# Side-chain replacements in a minibinder against a bacterial lysozyme

The target, a bacterial lysozyme: MMNLIEQLKVHEGFEANYYQCTSGKLTIGYGRNVGGNPFSLKELAWLGRCEFDETPMTEGEAEQLLVIDVNEVTALIKEYLSWGELNSARQAVCINMAFNLGVTGLFKFKNMMRAIRKQCYREAAIEMLDSRWANQVGSRADELAQQMNAGVWQ

The starting minibinder, 89 residues long: MKPLEEMSEEELEELKKKFEEKMKEILKEYGLEAEVLMVEPLSFDPEEGYHVYGIFRLESGERIAVIILAELKDGEIEPLAYLIARIKR

Backbone model:
Amino acid sequence: MMNLIEQLKVHEGFEANYYQCTSGKLTIGYGRNVGGNPFSLKELAWLGRCEFDETPMTEGEAEQLLVIDVNEVTALIKEYLSWGELNSARQAVCINMAFNLGVTGLFKFKNMMRAIRKQCYREAAIEMLDSRWANQVGSRADELAQQMNAGVWQ
Amino acid sequence: MKPLEEMSEEELEELKKKFEEKMKEILKEYGLEAEVLMVEPLSFDPEEGYHVYGIFRLESGERIAVIILAELKDGEIEPLAYLIARIKR
Repeated sequence: MMNLIEQLKVHEGFEANYYQCTSGKLTIGYGRNVGGNPFSLKELAWLGRCEFDETPMTEGEAEQLLVIDVNEVTALIKEYLSWGELNSARQAVCINMAFNLGVTGLFKFKNMMRAIRKQCYREAAIEMLDSRWANQVGSRADELAQQMNAGVWQ
Repeated sequence: MKPLEEMSEEELEELKKKFEEKMKEILKEYGLEAEVLMVEPLSFDPEEGYHVYGIFRLESGERIAVIILAELKDGEIEPLAYLIARIKR
């Protein structure tokens, strides 16, 4: 968990104020897509913000939202992978990809997922890099593919 | 109220127009005059209603987002919660 959170903080970067990402989605913090994943009533209460509050988000607030998002993504994907066969570093690759692509986007990596089920992690890493996603995110994909192949944190 | 995927194009456009007007009303309550750039219904939940996202342009040129959770009762938008956010980039 801690290594994954720190990795995602680096990959996503921190933004204290709202912006539209390249796909046009309203975003803040460590990649929280509030346009597609609006704040829940509980999150608004915890943040202590009224309906129109211009207070910049703190890194602490953004990290806690990131933990919530990681836990939700993990819950959605773990049933569709050989979770017990994956070590924490390889689990984190899947979570990181799902966070970046969306869960649906991750599941389109059929050949990668098949390779993971066979415990063929070099093949999985090759399939990760053979993608439009890898071209779009560059070094993030390289780092995650190395982590998938080697089974150690990068 | 019904799922978005069950709506005709005409029903969806009418829904978008209703939300646009409601969002403009909300922005006016904060003293903001705005022109719509987009309104996108994101999801429907039978218990929570519609989640709808809108982007507007202020006279200053600054963009502002409205994210709203609302029911539709007797043809009227009934907000349960909303968030207004200036878009800095």

The site lay near the target's N-terminus and combined strand residues Y19, Q20 and L26 with loops carrying Y18, F39, F52 and the acidic E15, E51 and E54. The binder met it mainly with strands 3 to 5 and its C-terminal tail, while Y30 in helix 1 and nearby L32 rested against target F52.

All structures and outcomes here were computed; none was measured in an experiment. Each candidate was built from and compared with the reference, meaning the best design up to that point.

## L83V

Should L83V be made, the model indicated, recognition of the target would deteriorate. Binder L83, on strand 5, had lain against target Y18 and F39, whereas the valine candidate could not be placed reliably. The shorter side chain may have fallen short of those rings.

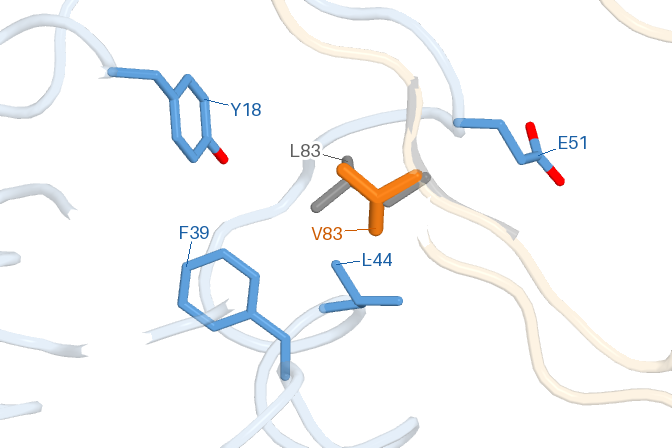
Binder L83V overlaid on the earlier pose near target Y18 and F39, with the old side chain gray, the new one orange and target residues blue. Throughout, dashed lines are the polar contacts of just the one model drawn; the text goes by what most predictions agree on, which may be fewer bonds.

## L83D

Per the model, L83D probably lowered affinity for the target. Aspartate traded leucine's aromatic packing for a hydrogen bond to target Y18 and a salt bridge to target R49. Next door, however, binder I84 lost its backbone hydrogen bond to target E51. The new polar contacts apparently did not repay the lost packing and strand pairing.

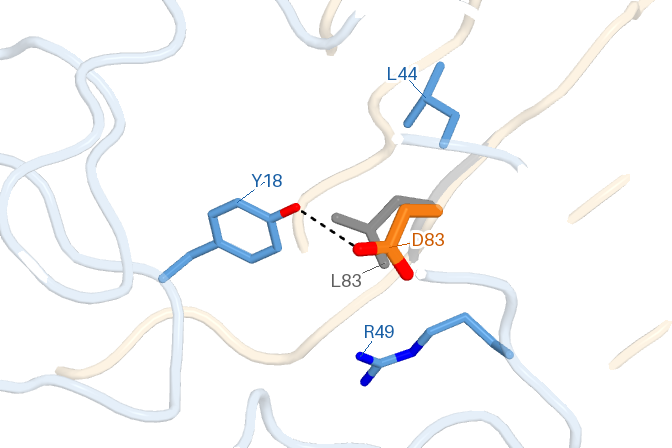
L83D near target Y18, L44 and R49, with the old binder overlaid on the new pose.

## L83Q

Predicted binding to the target under L83Q was improved. Glutamine gave up target Y18 but stayed against F39 and added a hydrogen bond to its backbone, while binder I67 lost touch with target L26. A long, neutral side chain able to both pack and hydrogen-bond seemed to suit this spot better than leucine, valine or aspartate. This candidate became the reference.

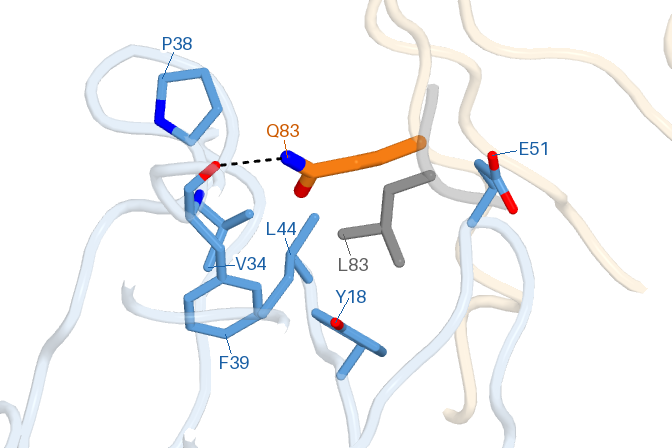
L83Q with target Y18, V34, P38 and F39.

## I87F

I87F was likely a large setback. Binder I87, in the tail just past strand 5, had nestled against target Y19, Q20 and L26, and with phenylalanine the model found no dependable arrangement. A rigid ring was plausibly the wrong shape for that space.

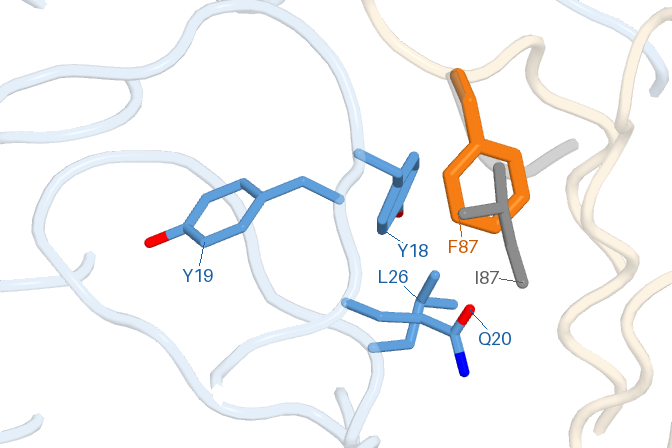
I87F beside target Y18, Y19, Q20 and L26.

## R89N

With R89N in place, the binder was predicted to underperform the reference by a wide margin. The binder's terminal arginine had formed a salt bridge with target E15 and lain along Y19. Asparagine has neither the charge nor the reach for that, which may explain why the complex became uncertain.

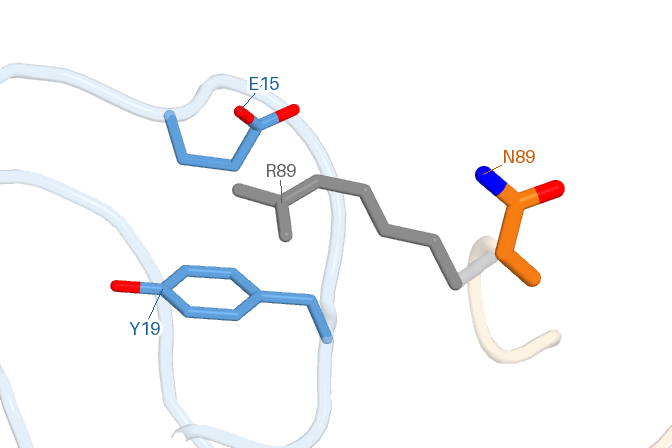
R89N near target E15 and Y19.

## A65Q

Were A65Q made, recognition of the target would be expected to deteriorate sharply. Binder A65, on strand 4, had sat against target L26, and the glutamine candidate had no trustworthy placement. I suspect a long polar side chain was hard to accommodate against this hydrophobic surface.

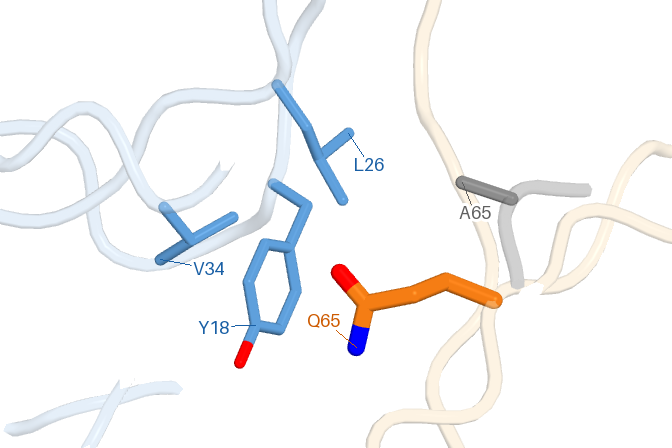
A65Q facing target Y18, L26 and V34.

## Y53Q, R63K, Q83K and R86K

Per the model, Y53Q, R63K, Q83K and R86K together probably cut affinity severely. In the reference, binder Y53 on strand 3 had covered target L26, and R63 on strand 4 had hydrogen-bonded to target Q20. On strand 5, Q83 had engaged target F39 and R86 had paired with target E54. No convincing complex remained, and the loss could not be assigned to any one replacement.

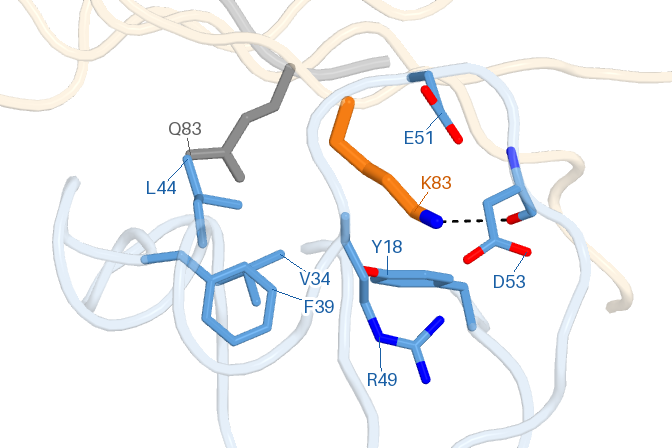
Q83K among target Y18, F39, R49, E51 and D53.

## Y82F

Computed binding under Y82F was impaired. On strand 5, phenylalanine still leaned on target E51 as tyrosine had, and even added a backbone hydrogen bond to it. But binder Q83 lost both its packing and its hydrogen bond with target F39, and binder I67 left target P38. Despite gains by binder Y30 and L42, removing the hydroxyl seemed to unsettle useful neighboring contacts.

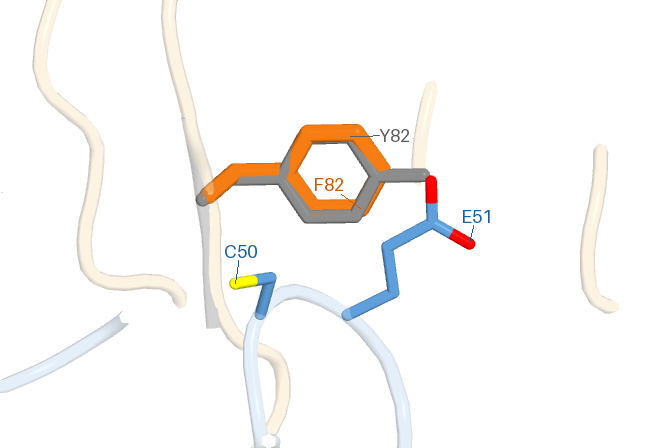
Y82F beside target C50 and E51, with the old binder overlaid on the new pose.

## R86A

R86A was likely a major setback. Binder R86 had lain against target E54 and formed a salt bridge with it; with alanine, the model could not settle on a binding mode. Something the arginine supplied beside this acidic loop evidently mattered, though this candidate could not separate charge from shape.

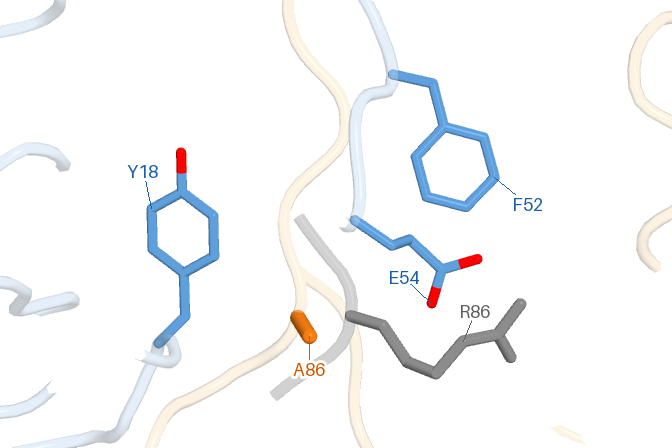
R86A overlaid on the earlier pose, near target Y18, F52 and E54.

## M38E

With M38E in place, the binder outperformed the reference in the predictions. Neither methionine nor glutamate at this strand 1 position touched the target consistently, so the contacts did not explain the gain. The candidate became the reference, carrying Q83 and E38 forward.

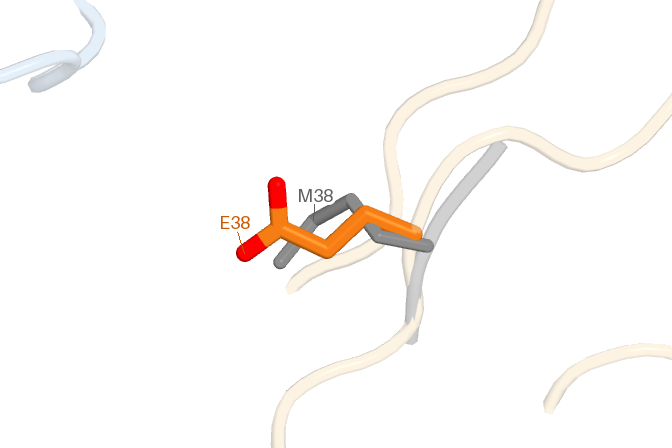
M38E, with no target residue close enough to be drawn.

## I87M

Should I87M be made, the model suggested, recognition would deteriorate greatly. Methionine kept target Q20 and L26 but lost Y19, and the binder shifted. Binder H51 and Y53 on strand 3 came away from the target's loop at G35, while binder E40 found a salt bridge with target K25. Taken with I87F, this suggested that isoleucine's compact, branched shape mattered beyond hydrophobicity alone.

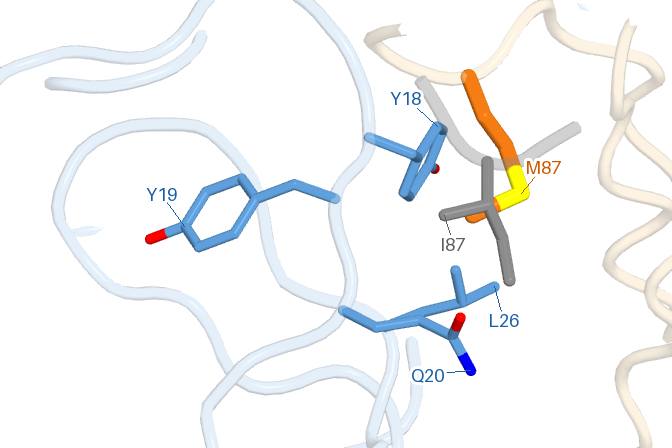
I87M against target Y18, Y19, Q20 and L26.

## R86K

Per the model, R86K probably lowered affinity considerably. Lysine retained both the packing and the salt bridge with target E54, although binder Y53 lost target G35 and binder A85 lost target L26. These changes hardly explained so large a drop. Since alanine had also fared badly, the position seemed to need arginine itself, perhaps for its broad guanidinium group.

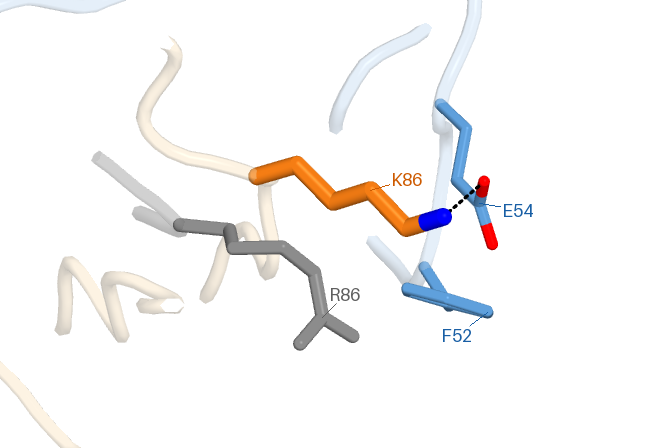
R86K beside target F52 and E54.

## I64E, Y82R, Q83L and K88Y

Predicted binding under I64E, Y82R, Q83L and K88Y was heavily impaired. Binder I64 on strand 4 had touched target F52, Y82 had touched target E51, and Q83 had met target P38 and F39. In the tail, K88 had rested on target N17 and paired its backbone with target Y18. The candidate could not be positioned with confidence. A charge against F52 was one plausible liability, but it was not tested alone.

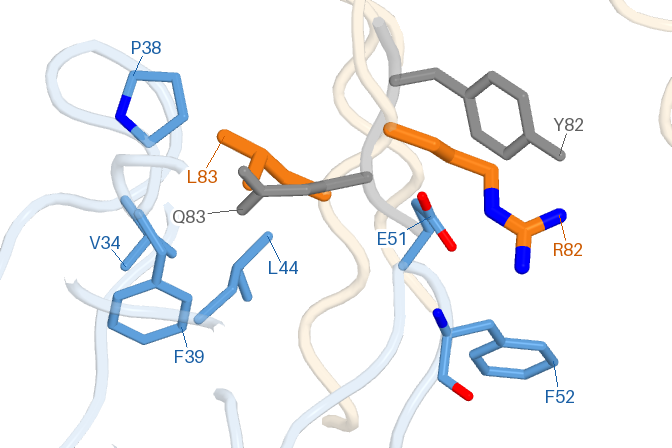
Q83L and Y82R overlaid on the earlier pose, near target P38, F39, E51 and F52.

## Y30F, Y53F, I84E and A85V

The combination of Y30F, Y53F, I84E and A85V was likely a severe setback. Binder Y30 and I84 had both touched target F52, with I84 also pairing its backbone with target E51. Binder Y53 had covered target L26 and G35, and binder A85 had met target Y18 and L26. No reliable complex emerged. Glutamate at 84 was the most drastic chemical change, though any of the four could have contributed.

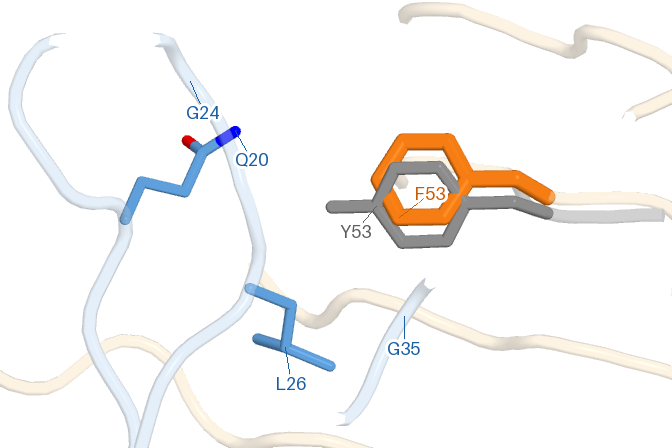
Y53F overlaid on the earlier pose, near target Q20, G24, L26 and G35.

## P41G, V52I, A65V and L69V

With P41G, V52I, A65V and L69V in place, the binder was predicted to outperform the reference. On strand 4, V65 kept alanine's contact with target L26 and added Y18, while V69 reached target L41, where leucine had made no lasting contact. The new glycine in a binder loop only grazed target G35, and position 52 on strand 3 still had no regular target partner.

Elsewhere, binder E38 now hydrogen-bonded to target Q20, and binder E48 engaged target S40 and the backbone of L41. Binder H51 left target G35 and G36, and binder I67 left target P38. Modest nonpolar growth at 65 may have fitted where glutamine had not, but no replacement could be credited individually. All four entered the reference.

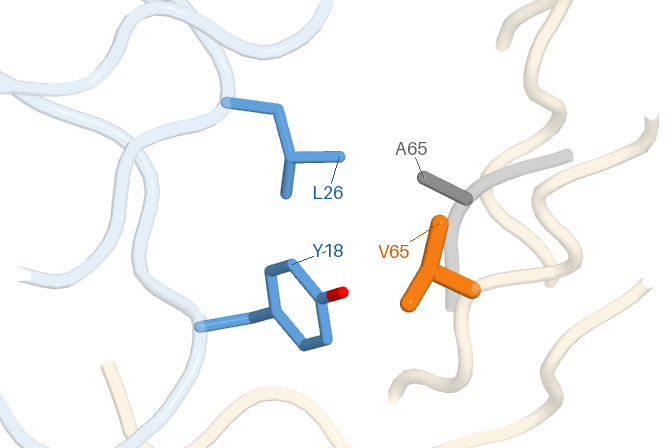
A65V against target Y18 and L26.

## Q83L

Were Q83L made on this background, recognition would be expected to deteriorate. Binder Q83 had by now changed partners, hydrogen-bonding to target Y18 and the backbone of D53 and lying against Y18 and R49. Leucine kept only the Y18 packing, and binder I84 lost its backbone hydrogen bond to target D53. Glutamine thus beat leucine in both settings, probably because its amide could find polar partners in each. The reference stood.

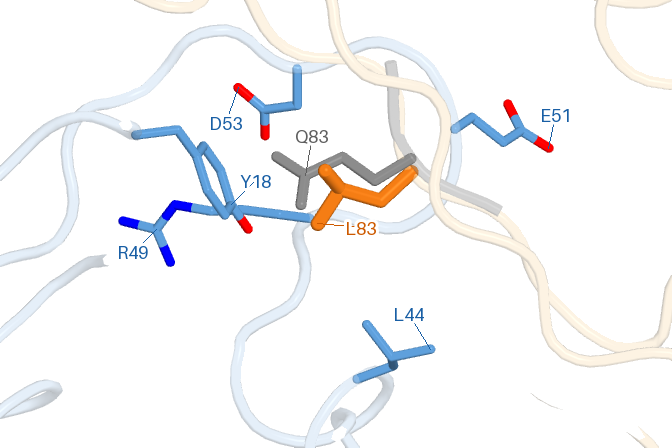
Q83L with target Y18, R49, E51 and D53.

## The final design and what the target favors

The best design came from the P41G, V52I, A65V and L69V candidate, which also carried L83Q and M38E. It ranked far above the start, with a confidently predicted interface.

Its sequence: MKPLEEMSEEELEELKKKFEEKMKEILKEYGLEAEVLEVEGLSFDPEEGYHIYGIFRLESGERIVVIIVAELKDGEIEPLAYQIARIKR

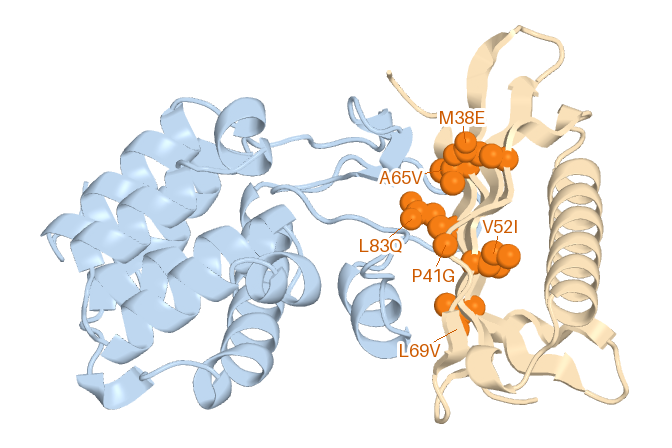
The final complex, with the target pale blue, the binder pale orange and side chains that differ from the start shown as orange spheres.

The predictions favored an interface built along strand 5 and the tail, with backbone hydrogen bonds from binder Y82 and I84 to the target's E51–D53 loop and from binder K88 to target Y18. Along that stretch they preferred tyrosine to phenylalanine at 82, a long neutral amide at 83, isoleucine at 87 against target Y19, and arginines at 86 and 89 facing target E54 and E15.

The best model also covered the target's hydrophobic patches: Y18 and L26 with binder V65 and I67, L26 also with Y53, F52 with Y30, L32, I64 and I84, and L41 with V69 and L80. Binder E38 and R63 hydrogen-bonded to target Q20. Most of these positions were never varied alone, so their individual preferences are less certain.

The predictions argued against a long polar side chain at 65, valine, leucine or aspartate at 83, and replacing either of those arginines with the residues tried. Even conservative swaps such as R86K and I87M were costly, so matching charge or hydrophobicity was not enough at these positions.